Q: The target is a transcription elongation factor from Candidatus Verstraetearchaeota, possibly just one domain of it: MGGRKRRKIIKKPPKRLPTVFACPNCGNKSISIDVKKEEGRALVRCGVCGIKAEVQISPIEDAVDAYGKFIDDYYHERKLIVAQAGS

The starting binder is a nanobody, numbered sequentially along its chain: QVQLQESGGGLVQAGGSLRLSCAASGSTDFIFAEGWYRQAPGKEREFVAGILGIVNTFYADSVKGRFTISRDNDTVYLQMNSLKPEDTAVYYCAASTPTSGLYGSSKYYWGQGTQVTVSS

Here is the predicted structure of the unmutated complex.
Amino acid sequence: MGGRKRRKIIKKPPKRLPTVFACPNCGNKSISIDVKKEEGRALVRCGVCGIKAEVQISPIEDAVDAYGKFIDDYYHERKLIVAQAGS
Amino acid sequence: QVQLQESGGGLVQAGGSLRLSCAASGSTDFIFAEGWYRQAPGKEREFVAGILGIVNTFYADSVKGRFTISRDNDTVYLQMNSLKPEDTAVYYCAASTPTSGLYGSSKYYWGQGTQVTVSS
């Protein structure tokens, strides 16, 4: 049974390019991370709401590690601001 | 290195309005949060308003409903309506750059301040 030819949907090769993460500030999947390993840091930016930060990374760390540090920084700073506003 | 420049202060009658601006220059790619603080003579500096990115705004209870913080690119604004004599203070723009650091190491940058005087 030679059936219908499968629709030609070319599976994309695994992407090696920008991993996009959820933004804790606006909720969109719009966080991009530029890892600068030679400088020991990563730049984190939301393309929608514009929040941005720099985090320190070790030579064995990657974008996922930088994202985790950014999340920690974000909630720490937000907690401080909320405490000041609630006083 | 970040430099902050405030503008828009002045003398205004009670019930009036002013709009403060804070322009950031230098290494602004690292600015995480921005806000306004104020200090009246003989008092400690106090928080007025803060903003994360272009969303999530925060206000001290004493200014809620009267003041609005907003951001457009590298400029942060504070719209101040229904001003009262107790709003008289030097207003400072502030920016924080998180942490590279570790353990409470956010670096804070401050402007030189702009005087707001509200007369009865």
């Amino acid at each position: 049974m030679g059936g219908r030819k499968r629709r030609k949907i070319i599976k994309k090769p695994p992407k090696r390019l920008p991993t996009v993460f959820a933004c804790p500030n606006c909720g969109n999947k719009s966080i991009s991370i530029d890892v600068k390993k030679e400088e020991g840091r990563a730049l984190v930016r939301c393309g929608v709401c514009g929040i941005k930060a720099e985090v320190q990374i070790s030579p064995i760390e990657d974008a996922v590690d930088a994202y985790g540090k950014f999340i920690d920084d974000y909630y720490h700073e937000r907690k401080l601001i909320v405490a000041q506003a609630g006083s | 290195q970040v430099q902050l420049q405030e503008s828009g202060g002045g003398l205004v009658q009670a019930g009036g309005s002013l709009r403060l601006s804070c322009a950031a220059s230098g290494s602004t790619d690292f600015i995480f949060a921005e806000g306004w603080y104020r200090q009246a003579p003989g008092k400690e500096r106090e928080f007025v308003a803060g903003i994360l990115g272009i969303v999530n705004t925060f206000y001290a209870d004493s200014v809620k409903g009267r003041f609005t913080i907003s951001r457009d690119n590298d400029t942060v604004y504070l719209q101040m309506n229904s001003l009262k004599p107790e709003d008289t203070a030097v207003y400072y723009c502030a920016a924080s750059t998180p942490t590279s650091g570790l353990y409470g190491s956010s670096k804070y940058y401050w402007g030189q301040g702009t005087q707001v005087t509200v007369s009865s």

A: Every structure and every effect on binding here is a computational prediction, not a measurement.

Q: What does L to F at position 52, in the binder's CDR2, do?

A: It scores about level with the start, which remains the working design. L52 lies against the target's I51, Y74, R78 and I81, and its backbone hydrogen-bonds to N25. Phenylalanine keeps all this and reaches E77, while the binder's N56 gains a hydrogen bond to Y74. The site seems to accept either hydrophobic side chain.

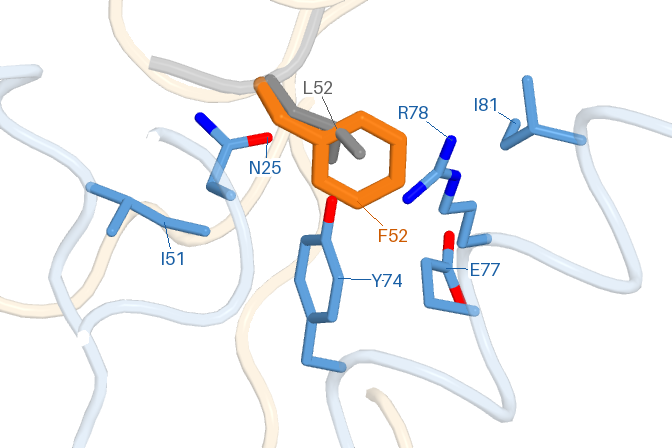
Position 52 with the old L in gray, the new F in orange, and target residues including I51, Y74, R78 and I81 in blue. The close-ups each come from a single predicted structure, whose polar contacts are dashed; the text goes by what most predictions agree on, which may be fewer bonds.

Q: And I to R at position 54, also in CDR2?

A: The predicted effect is neutral, so I54 stays. Both residues touch the target's loop residue C49 and share a backbone-to-backbone hydrogen bond with it, which needs no particular side chain. Arginine adds a hydrogen bond to the backbone of the target's V48, without apparent benefit.

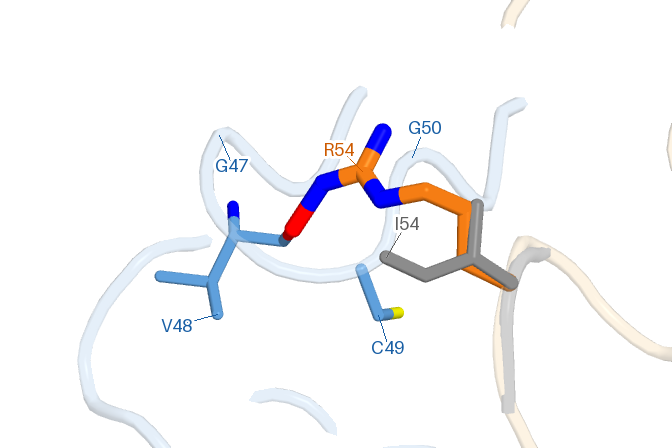
I to R at position 54, beside the target's V48 and C49.

Q: What about I to L at position 54 with S to N at position 100, in CDR3?

A: The variant comes out even in the prediction and is not kept. L54 holds on to the target's C49 and adds G50. S100 touched the target's Q56, whereas N100 also meets its V55 and K69 and forms hydrogen bonds with Q56 and D73. The binder's own V55 loses the target's N25. A wider set of contacts need not score higher.

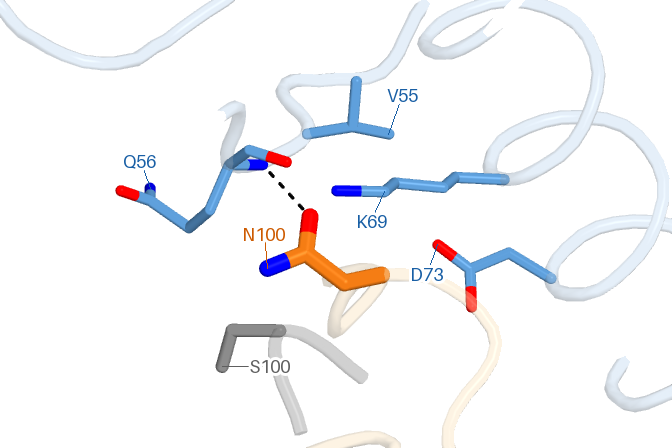
S to N at position 100 near the target's V55, Q56, K69 and D73, with the old binder overlaid on the new pose.

Q: How does I to N at position 54 fare alongside V to I at position 55?

A: This pair comes out ahead in the prediction and becomes the working design. N54 preserves the contact and backbone bond with the target's C49. V55 rested against the target's N25 and C49, and the longer isoleucine also reaches C26, though the binder's F47 loses the target's I81. A snugger fit to these loops is plausible, but neither replacement can be credited alone.

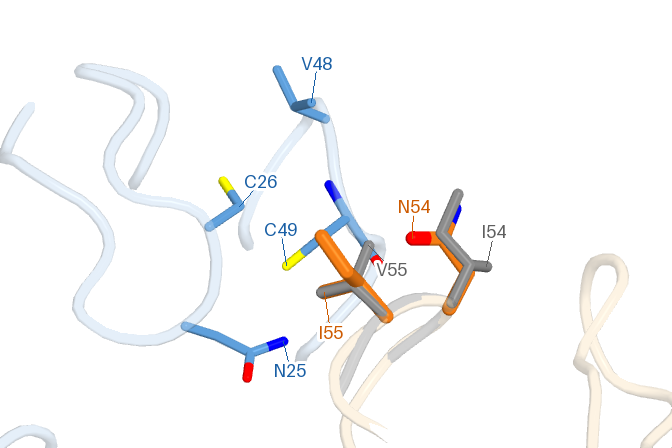
I to N at position 54 and V to I at position 55, with the target's N25, C26 and C49.

Q: What happens with F to L at position 32, in CDR1, plus L to Y at position 52?

A: The variant scores far below the working design and is dropped. F32 lay between the target's strand residues I51 and A53 and its helix residues F70, D73, Y74 and E77, and L52 met the same helix. The variant has no reliably predicted placement, so contacts cannot show which replacement is responsible.

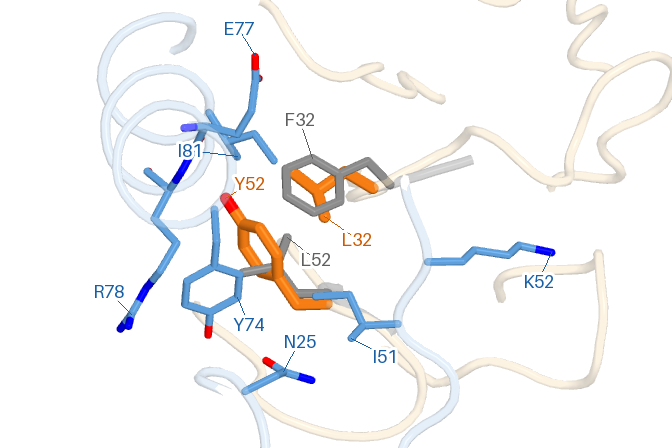
F to L at position 32 and L to Y at position 52, near the target's I51, Y74, E77 and I81.

Q: And F to N at position 32?

A: That is computed to be strongly unfavorable, so F32 stays. Asparagine still touches the target's I51 and hydrogen-bonds to E77 and the backbone of K52, but gives up A53, F70, D73 and Y74. The binder shifts, breaking the bonds from its T28 to K52 and its Y37 to Q84. A small polar amide is probably a poor match for this largely hydrophobic patch.

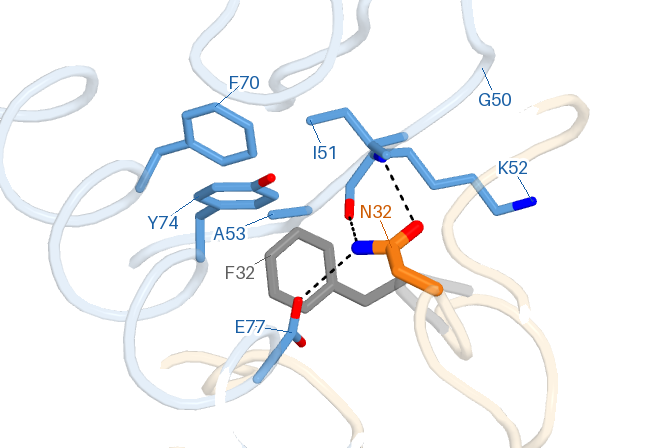
F to N at position 32, among the target's I51, K52, F70, Y74 and E77.

Q: What does F to L at position 58, in CDR2, do?

A: It is predicted to impair binding severely and is discarded. F58 covers R78, I81 and V82 on the target's helix, and with leucine the complex cannot be modelled with confidence. Since leucine is also hydrophobic, the ring's size or flat shape may be what matters.

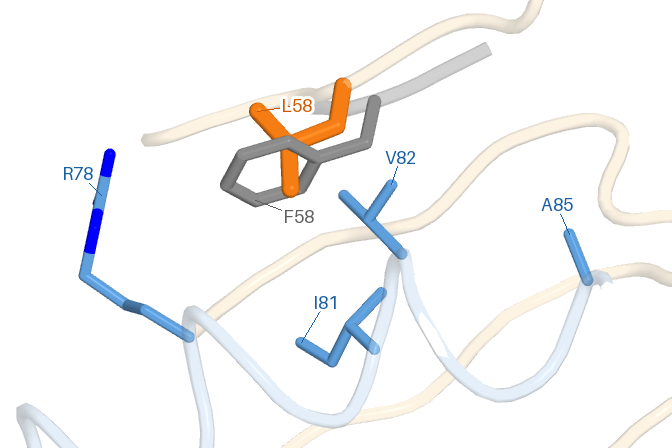
F to L at position 58, facing the target's R78, I81 and V82.

Q: How about D to N at position 29, in CDR1?

A: The prediction is essentially unchanged, and D29 stays. Both side chains only graze the target's K52 and A53, so the negative charge appears to contribute little in this design.

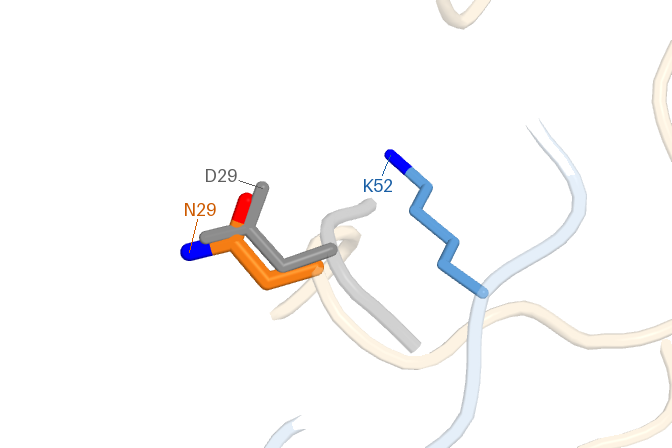
D to N at position 29, near the target's K52.

Q: What comes of T to W at position 28, in CDR1, with I to S at position 55?

A: The predicted effect is negative, and neither is kept. Position 28 loses its backbone hydrogen bond to the target's K52, and the binder's D74 loses a salt bridge to that lysine. S55 trades isoleucine's contacts with the target's N25, C26 and C49 for a hydrogen bond to N25. Losses at either site could be responsible.

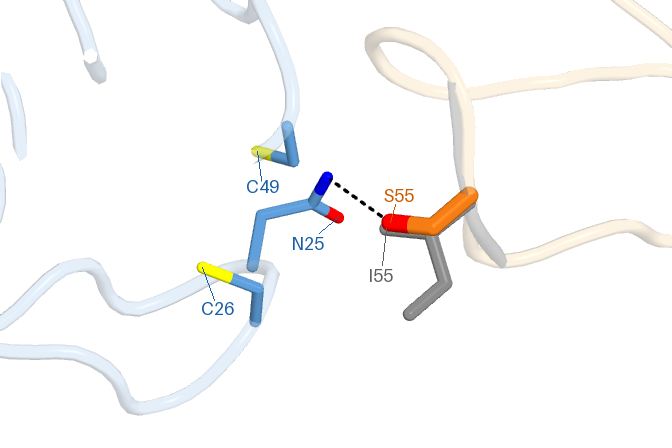
I to S at position 55, beside the target's N25, C26 and C49.

Q: And L to E at position 52?

A: It falls far behind in the prediction, so L52 stays. No dependable arrangement emerges to replace leucine's contacts with the target's Y74, R78 and I81. Although R78 is positive, burying a carboxylate among hydrophobic groups and near the target's E77 is likely costly.

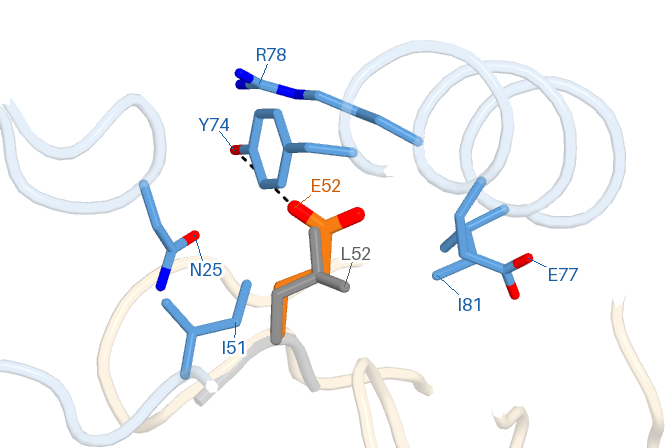
L to E at position 52, with the target's Y74, E77, R78 and I81.

Q: What about N to R at position 54 together with F to R at position 58?

A: The pair is computed to be highly unfavorable and is set aside. N54 held the target's C49 and F58 its helix, but the variant's placement is too uncertain to read. Arginine was tolerated at 54 earlier, so suspicion falls on 58, where a positive charge would replace the ring beside the target's R78.

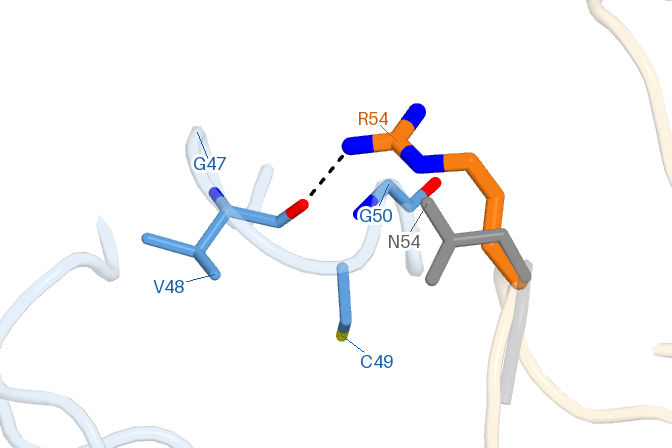
N to R at position 54, near the target's V48, C49 and G50.

Q: How does T to P at position 28 fare with Y to T at position 108, in CDR3?

A: It scores on a par with the working design, which stands. P28 loses the backbone hydrogen bond to the target's K52, and T108 loses tyrosine's hydrogen bond to the target's E77. Neither bond looks essential.

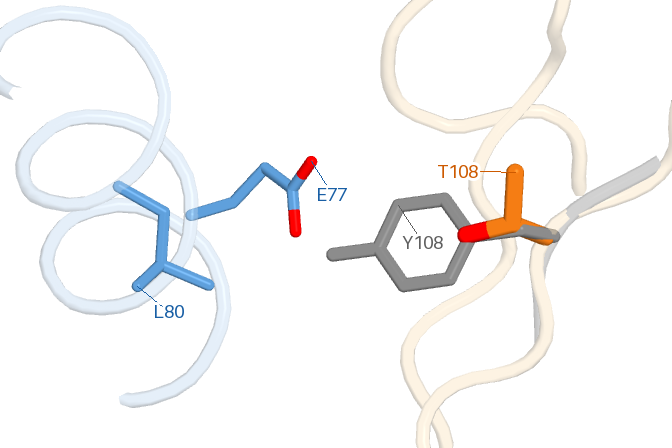
Y to T at position 108, near the target's E77 and L80.

Q: And I to T at position 55?

A: The computed effect is negligible, and I55 stays. Threonine only brushes the target's N25 and C49 and no longer reaches C26. Isoleucine's closer fit therefore seems to count for little.

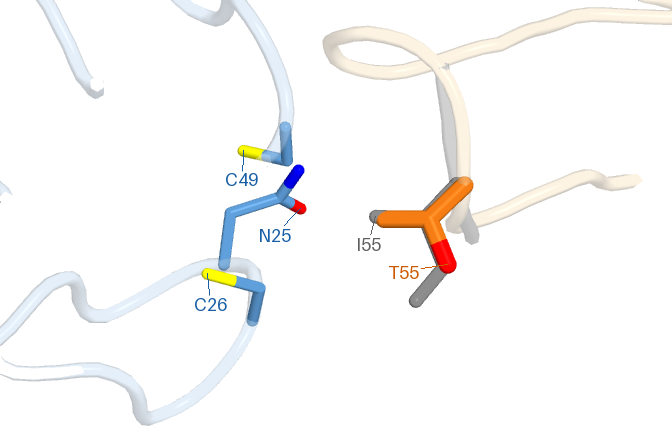
I to T at position 55, with the target's N25, C26 and C49.

Q: What does F to L at position 32 do by itself?

A: It is predicted to improve binding and joins the working design. Leucine keeps the target's I51, D73, Y74 and E77 while releasing A53 and F70. The binder's F47 regains I81, and its L52 regains I51. A smaller side chain that is still hydrophobic may let the neighbors settle closer. This also points to Y52 as the trouble in the earlier pairing, perhaps through its hydroxyl, since phenylalanine was tolerated there.

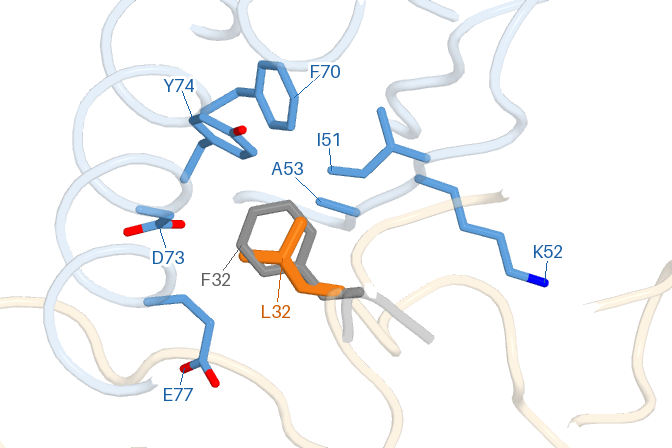
F to L at position 32, among the target's I51, A53, F70, D73, Y74 and E77.

Q: What about G to L at position 53, in CDR2?

A: The predicted effect is strongly negative, so glycine stays. G53 sits lightly against the target's N25, C49, G50 and I51. Leucine reaches I51, F70 and Y74, but the binder's L32 loses I51 and Y74, and its D29 approaches the like-charged E54. The added bulk probably crowds out L32.

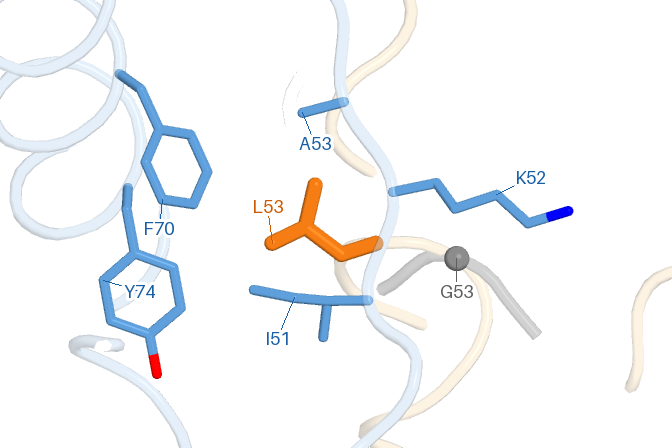
G to L at position 53 near the target's I51, F70 and Y74, with the old binder overlaid on the new pose.

Q: And Y to S at position 108?

A: The variant comes out level in the prediction and is not adopted. Y108 only skims the target's E77 in this design, and serine makes no lasting contact. The binder's A33 loses E77 and its L52 loses I51, at no evident cost. Position 108 again looks peripheral.

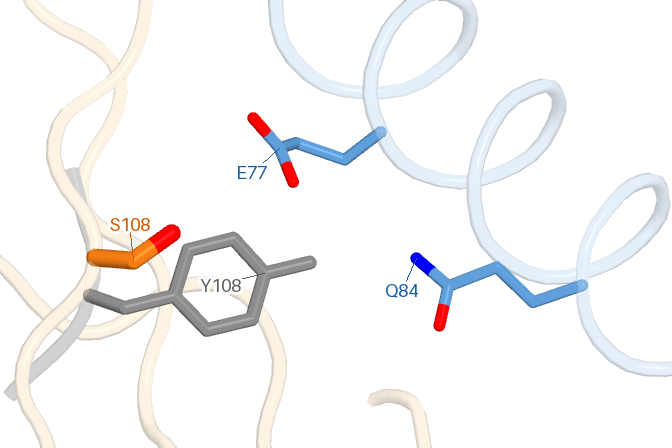
Y to S at position 108, near the target's E77 and Q84.

Q: What happens with I to V at position 55?

A: It scores about the same, so I55 is retained. Valine keeps the target's C49 but loses N25 and C26. As this restores the starting residue, it hints that N54 supplied the earlier joint gain, though position 32 has since changed and the contacts offer no explanation.

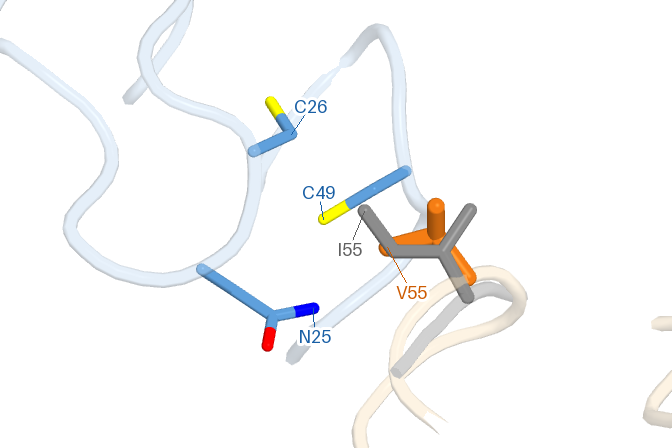
I to V at position 55, beside the target's N25, C26 and C49.

Q: How about F to L at position 58 with Y to H at position 103, in CDR3?

A: It scores far below the working design and is dropped. L58 loses the target's R78 and scarcely meets I81 and V82, while the binder's L32 loses D73 and Y74. Neither residue at 103 makes steady contact. L58 is the likely cause, given its earlier result alone.

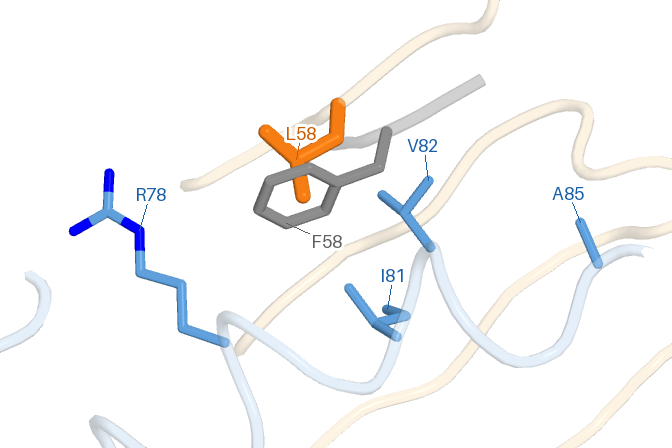
F to L at position 58, with the target's R78, I81 and V82.

Q: And F to S at position 30, in CDR1?

A: This is computed to be favorable and becomes the working design. Serine touches the target's strand residue E54, as phenylalanine did. The binder's D29 gains a salt bridge with the target's K52, while its L32 loses Y74. A small polar residue may suit this charged surface and give D29 room to reach the lysine.

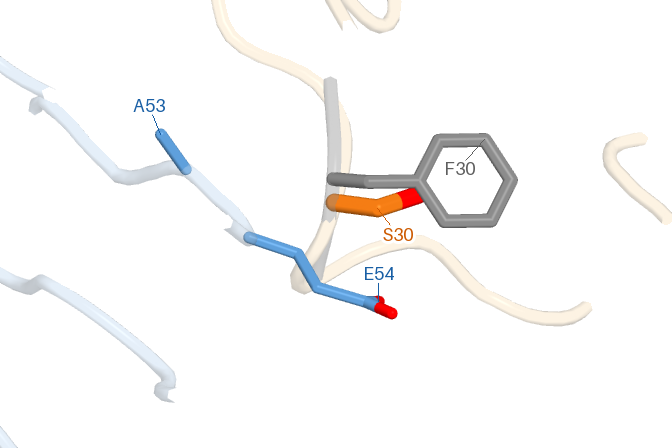
F to S at position 30, beside the target's A53 and E54.

Q: Which design is best overall?

A: The one carrying S30, L32, N54 and I55, which scores far above the start and has a confidently predicted interface: QVQLQESGGGLVQAGGSLRLSCAASGSTDSILAEGWYRQAPGKEREFVAGILGNINTFYADSVKGRFTISRDNDTVYLQMNSLKPEDTAVYYCAASTPTSGLYGSSKYYWGQGTQVTVSS

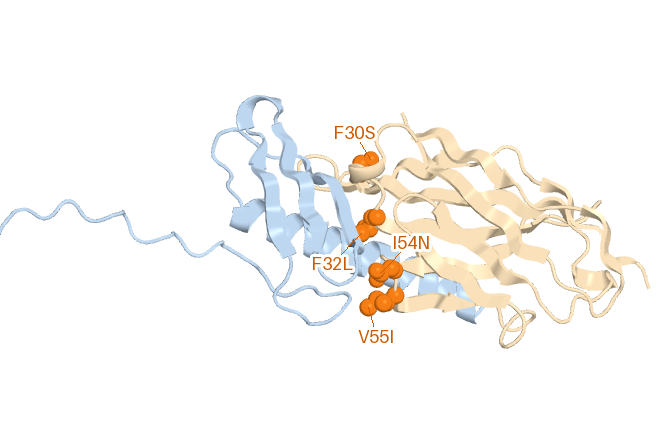
The whole final complex, with the target in pale blue, the binder in pale orange and side chains that differ from the start as orange spheres.

Q: What does this target want from a binder?

A: The predictions favor hydrophobic cover for its helix and neighboring I51. That means phenylalanine at binder position 58 against R78, I81 and V82, leucine or phenylalanine at 52, and leucine at 32, with glycine at 53 leaving room. They also favor serine over phenylalanine at 30.

Around this core, the binder's N54 holds the target's C49 through its backbone, N56 bonds to N25, D29 and D74 pair with K52, and S96 and S106 bond to E77. Framework residues Y37 and F47 meet the helix around Q84. Several of these were never varied, so their importance is untested. Binder positions 54, 55 and 108 accept varied side chains.

The predictions argue against asparagine at 32, glutamate and probably tyrosine at 52, bulk at 53, and losing the ring at 58.